Shaping a nanobody against a DUF2750 protein

The target is a DUF2750 domain-containing protein from Pseudomonas morbosilactucae, possibly one domain of it. Its site combines strands, loops and helical surface.

Target sequence: MTAHPQKLHNLLQMAPEARLDYFIRKIADFEVVWALVDAQGHLARGLDRSSVPFWPEEAIATLCACGPWQGFSAQPMVVTDFLARCPGLQVEVFPVPDQPGLRPDMAELVQQIREELAQYE

The binder is a 122-residue nanobody, numbered sequentially rather than by an antibody scheme.

Starting sequence: QVQLQESGGGSVQAGGSLTLSCAASGYISSTYNIGWFRQAPGKENEGVAAIHLKFGTTTYADSVKGRFTISRDNAKDTVYLRMNSLKPEDTAIYYCASYKLSLEEPPSYDYWGQGTQVTVSS

The two are predicted to dock like this:
Amino acid sequence: MTAHPQKLHNLLQMAPEARLDYFIRKIADFEVVWALVDAQGHLARGLDRSSVPFWPEEAIATLCACGPWQGFSAQPMVVTDFLARCPGLQVEVFPVPDQPGLRPDMAELVQQIREELAQYE
Amino acid sequence: QVQLQESGGGSVQAGGSLTLSCAASGYISSTYNIGWFRQAPGKENEGVAAIHLKFGTTTYADSVKGRFTISRDNAKDTVYLRMNSLKPEDTAIYYCASYKLSLEEPPSYDYWGQGTQVTVSS
């Protein structure tokens, strides 16, 4: 399914806090989170290599495969794998080309995602 | 319990084409990727292309973009690598492997095939 160009433009203009809220809702709804990866399966890292960026949708991640992440491709991770593995790592939520994403407290992020997932049971 | 078997390797002149197959026996969860990797003599193992078994999303090394295509036959549990415009630097043993994306580097590559030789002469 092709994302609507105006939707993508609007999402990229959102404030970081709004992008975090959108991220939590969408990955809980679709039960998948999107990363950028190279051909070896290595995840893209932030400039200081202290965080790993994730996006709520394939099309958004693909648009962000630019600059230091040129050549990377969007690949999915099921949300249960993400939750099991992310507490030992700093996630950067939904960065966009002009603006970094939030780096939330990971225990709080995991809890918020689990609470959102429970609404669909 | 999963076995991966590559086939389709061989010798070809530069500019030629080959298609590799990776057949899986046993169960592989749809949350996995199948990737093609290659190793030339004296060089490190390099990722070539990968496909996600559920979503069909693909990844390619820059060196093969536009020349190689990865695809999957869902009915037969086979992953293909169609290689066009082959160059001598594509000469290598090609392996298929299964893995999940990992927040730790490198990913855990759970199952590997035995490899198939591709030789491209100038």

The binder's CDR2 lies along the target's strand around Gln75, its framework meets the loop around Gln40, and CDR3 reaches toward the helix bearing Asp81 and Arg85. All structures and binding changes here are computed, not measured. Mutations are always in the binder, and each variant is compared with the reference, the best design so far, initially the starting one.

Hypothetically, would Thr59Pro + Lys100Arg + Leu103Trp make binding worse or better? Much worse, by prediction, so the reference stays. Originally, binder Thr59 hydrogen-bonds to target Gln75, Lys100 pairs with target Asp81, and Leu103 sits in a largely hydrophobic pocket around target Phe54, Met77 and Leu89. The variant has no reliable pose. Proline lacks the hydroxyl and tryptophan may be too bulky, but neither explanation is isolated.

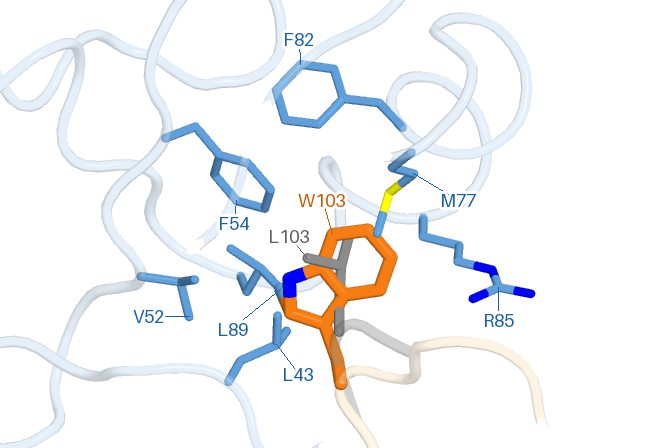
Leu103Trp near target Phe54, Met77 and Leu89, with the old side chain gray, the new one orange and target residues blue. The close-ups each come from a single predicted structure, whose polar contacts are dashed; the text counts only contacts that most of the models share.

Suppose we claim that Asn33Leu + Lys100Arg impairs recognition. True? Not true: predicted recognition improves, and this becomes the reference. In CDR1, Asn33 only grazes target Gln75, whereas leucine packs against it. Arg100 trades the salt bridge with target Asp81 for a place near the like-charged Arg85. That looks unfavorable, so leucine's packing is the likelier benefit, though the mutations arrive together.

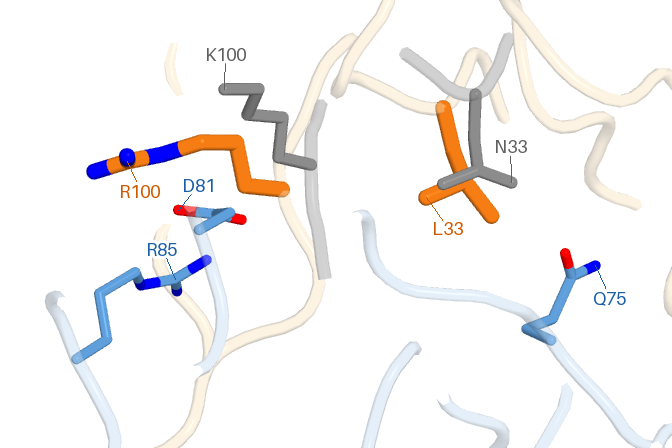
Asn33Leu and Lys100Arg with target Gln75, Asp81 and Arg85.

Does Leu33Thr + Pro107His weaken or strengthen binding? It weakens predicted binding greatly and is dropped. In the reference, Leu33 rests on target Gln75, and CDR3's Pro107 on target Gly41 and His42. No dependable pose emerges, so we can only suspect that threonine is too short or that the loop needs proline's rigidity.

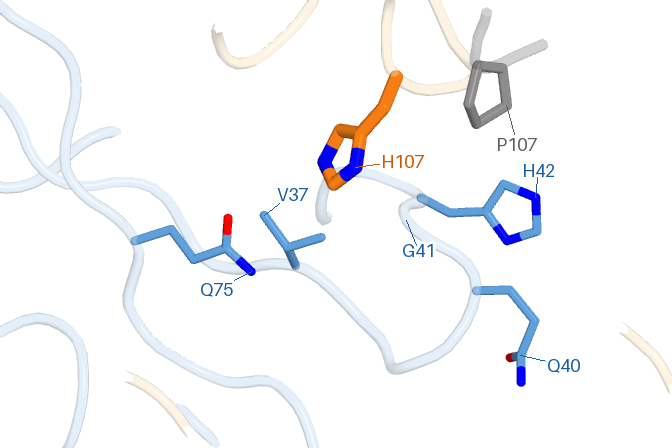
Pro107His beside target Gln40, Gly41 and His42.

Is Leu33Ile + Leu101Trp + Ser102Arg better than the reference, worse, or the same? Far worse in the model, and we set it aside. Ile33 loses steady contact with the target. In CDR3, Trp101 keeps leucine's packing on target Val37, Gln75 and Met77, but exchanges a backbone hydrogen bond to Arg85 for a bond to Pro76's backbone. Arg102 puts positive charge beside target Arg85, which serine merely brushes. Lost packing and repulsion may both contribute.

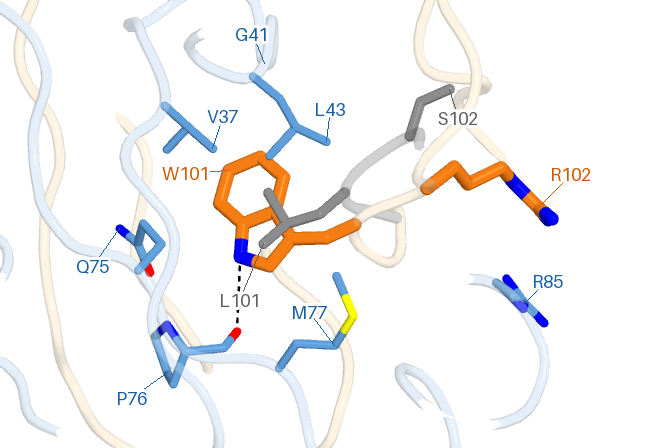
Leu101Trp and Ser102Arg with target Val37, Gln75, Pro76, Met77 and Arg85.

If we swap in Leu33Ala + Thr58Tyr + Leu103Ala, does the binder hold on differently? Yes, it is predicted to lose much of its hold, so nothing carries forward. The alanines shorten side chains that pack on target Gln75 and in the pocket, while tyrosine enlarges a CDR2 residue that hardly meets the target. With no trustworthy pose, emptied space is a plausible but unproven cause.

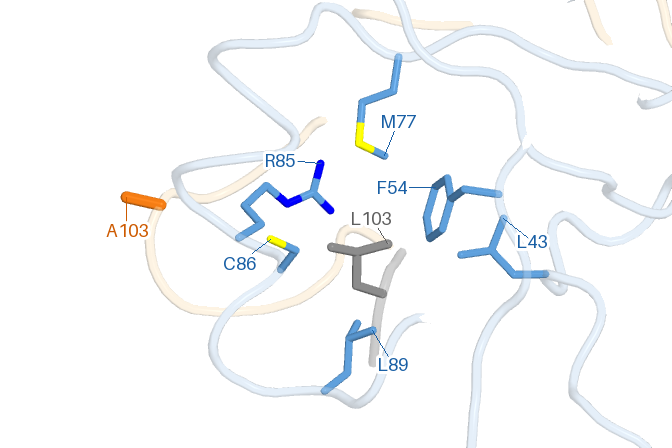
Leu103Ala, with the variant laid onto the earlier design's pose, among target Leu43, Phe54, Met77 and Leu89.

Would Thr59Leu + Arg100Asp make a worse binder or a better one? A much worse one, computationally, and the reference stands. Asp100 gains a salt bridge with target Arg85. Leu59 packs on target Val37, Ala39 and Gln75 but cannot supply threonine's hydrogen bond to Gln75, and a backbone bond to that glutamine shifts from binder Thr57 to Thr58. Perhaps disturbing this polar network costs more than the charge pair returns.

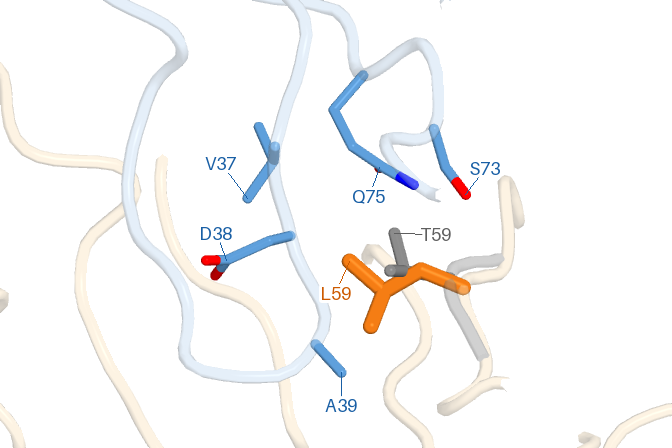
Thr59Leu with target Val37, Asp38, Ala39 and Gln75.

Consider the statement that Thr31Ser + Leu33Asn impairs recognition. True? True, predicted recognition falls sharply, and we keep the reference. Ser31 just brushes target Val78, where threonine has no steady contact. Asn33 gives up the packing on target Gln75, and binder Thr57 loses both hydrogen bonds to it. Leucine may therefore help seat CDR2, although the serine clouds that inference.

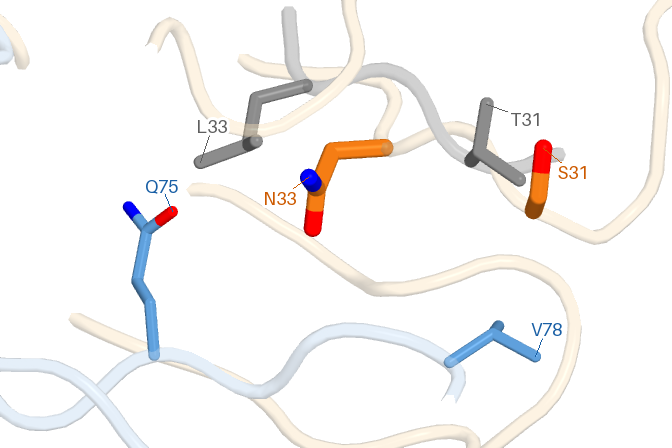
Thr31Ser and Leu33Asn with target Gln75 and Val78.

Does His52Phe + Arg100Val + Glu105Gly strengthen binding or weaken it? It weakens modelled binding severely and is discarded. In the reference, CDR2's His52 lies on target Pro76, Arg100 is near target Arg85, and CDR3's Glu105 forms salt bridges with target Arg45 and Arg49. The variant cannot be placed with confidence, but glycine necessarily forfeits those bridges, a likely cost.

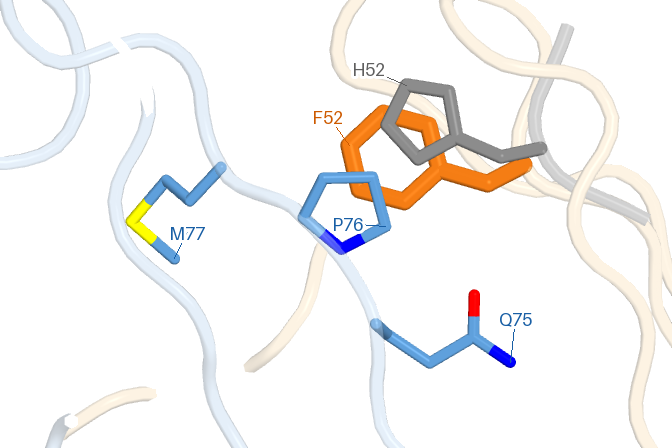
His52Phe beside target Gln75, Pro76 and Met77.

Can you tell whether Leu101Tyr + Ser102Glu + Tyr109Phe is better, worse or the same? Worse, by prediction, so it goes no further. Glu102 gains a salt bridge to target Arg85, while Tyr101 adds packing on target Leu43 and trades its backbone bond to Arg85 for a bond to Pro76's backbone. At CDR3's end, Phe109 lacks the hydroxyl that bonds to target Gln40's backbone, and binder Leu33 loses its packing. The losses apparently outweigh the gains.

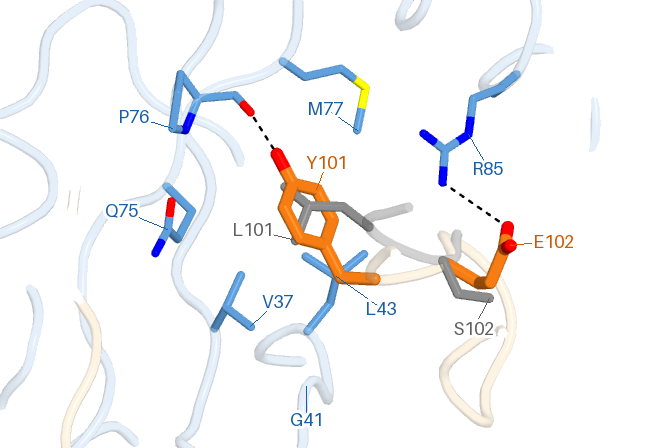
Leu101Tyr and Ser102Glu with target Val37, Leu43, Pro76 and Arg85.

With Ser30Asp + Thr31Asp + Leu103Phe swapped in, does the hold change? Yes, the predicted hold improves, making this the new reference. Phe103 keeps leucine's contacts with target Phe54, Met77, Arg85, Cys86 and Leu89, retains the backbone bond to Arg45, and adds Leu43. In CDR1, Asp30 makes no steady contact and Asp31 approaches the like-charged target Asp81. A fuller pocket is the most natural reading, though phenylalanine is not tested alone.

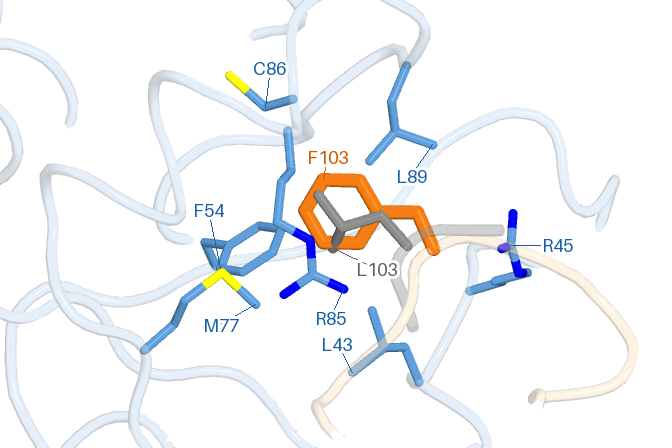
Leu103Phe among target Leu43, Phe54, Met77, Cys86 and Leu89.

Hypothetically, is binding worse or better with His52Phe + Phe103Leu + Tyr109Lys? Far worse in the prediction, leaving the reference unchanged. Phe52 still packs on target Pro76, but Leu103 loses target Phe54, Cys86 and the bond to Arg45. Lys109 loses tyrosine's bond to target Gln40, and framework residues Phe37 and Gly47 also release Gln40. The damage seems spread across pocket and loop.

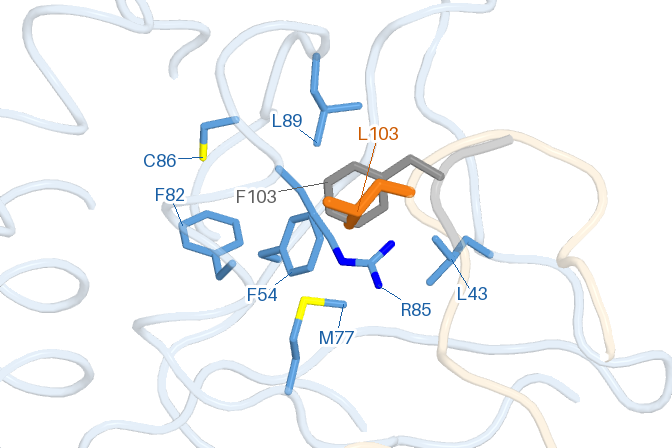
Phe103Leu among target Leu43, Phe54, Met77 and Cys86.

Here is a claim: Thr59Gly + Leu101Phe impairs recognition. True? True, predicted recognition declines, and the variant is dropped. Phe101 reproduces leucine's contacts. Gly59 surrenders the packing on target Asp38, Ala39 and Ser73 and the hydrogen bond to Gln75, making the missing threonine the stronger suspect.

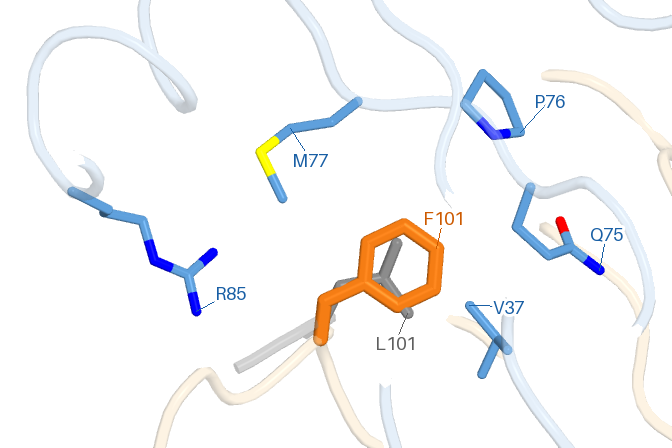
Leu101Phe with target Val37, Gln75, Met77 and Arg85.

Does Asp30Ser + Arg100Lys + Ser108Lys weaken or strengthen binding? Neither: predicted binding is about steady, and the reference is retained. Positions 30 and 108 make no lasting contact before or after. In this reference Arg100 does pair with target Asp81, still near Arg85, and lysine does likewise. Either positive side chain seems to serve, despite some lost CDR2 packing.

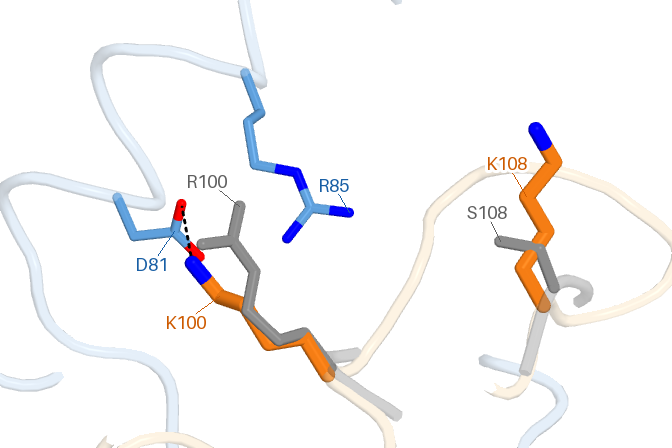
Arg100Lys and Ser108Lys with target Asp81 and Arg85.

How does Glu105Gln + Pro107Ser compare: better, worse or the same? Worse, as modelled, so we leave it. Neutral Gln105 loses the salt bridges to target Arg45 and Arg49. Ser107 replaces proline's packing on target Gly41 and His42 with a hydrogen bond to Gly41's backbone. That bond probably cannot repay the lost charge pairing and packing.

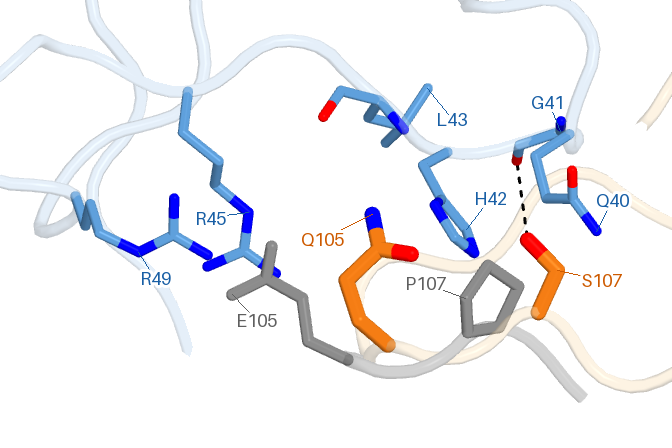
Glu105Gln and Pro107Ser with target Gly41, His42, Arg45 and Arg49.

If we introduce Arg100Trp + Ser102Glu, does the binder grip any differently? Yes, its predicted grip loosens, and the reference remains. Trp100 packs on target Arg85 but gives up the salt bridge to Asp81. Glu102, like serine, only skims target Leu43 and Arg85, forming no bridge this time. The lost charge pair may explain the decline.

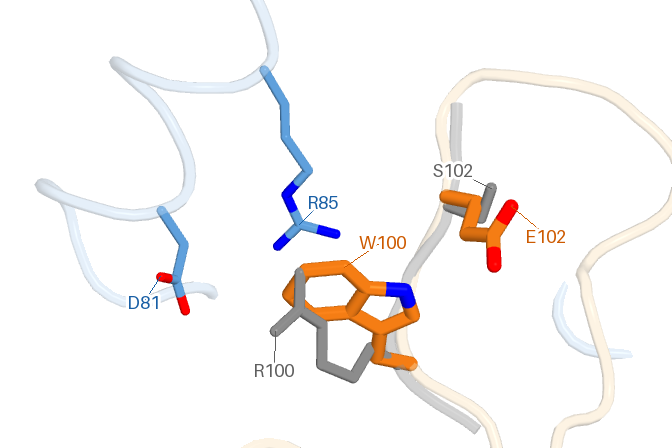
Arg100Trp and Ser102Glu with target Asp81 and Arg85.

Would Leu33Pro + Phe103Leu + Ser108Lys leave binding worse or better? Much worse, by prediction, and it is not kept. Pro33 loses the packing on target Gln75, as does binder Leu101. Leu103 falls short of target Phe54 and Cys86, while position 108 stays out of contact. Thinner packing at both places is the likely cause.

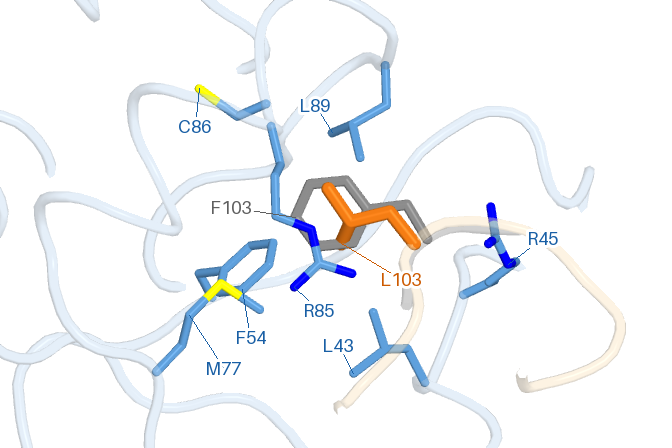
Phe103Leu with target Leu43, Arg45, Phe54, Met77 and Cys86.

The best design overall carries Ser30Asp + Thr31Asp + Asn33Leu + Lys100Arg + Leu103Phe. It is predicted to bind far better than the start, with a confidently modelled interface.

Final sequence: QVQLQESGGGSVQAGGSLTLSCAASGYISDDYLIGWFRQAPGKENEGVAAIHLKFGTTTYADSVKGRFTISRDNAKDTVYLRMNSLKPEDTAIYYCASYRLSFEEPPSYDYWGQGTQVTVSS

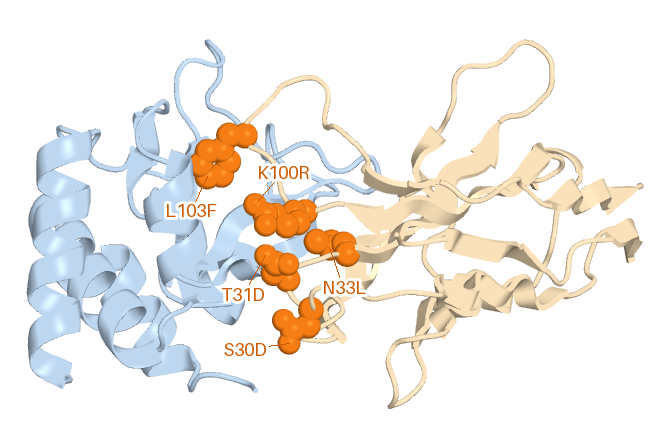
The final complex, target pale blue and binder pale orange, with side chains that differ from the start as orange spheres.

What, then, does this target want? Remembering that no mutation is tested alone, the predictions favor phenylalanine at binder position 103, filling the pocket around target Phe54 and Met77. Around target Gln75, they favor leucines at 33 and 101 for packing and threonines at 57 and 59 for hydrogen bonds. They favor glutamate at 105 facing target Arg45 and Arg49, arginine or lysine at 100 facing Asp81, and Pro107 and Tyr109 against the target's Gln40 loop, which the framework also holds.

The predictions count against replacing Leu33, even with isoleucine, and against alanine or tryptophan at 103, aromatics at 101, or removing the hydroxyls at 59 and 109. They also caution against chasing a salt bridge to target Arg85 at the expense of existing hydrogen bonds and packing.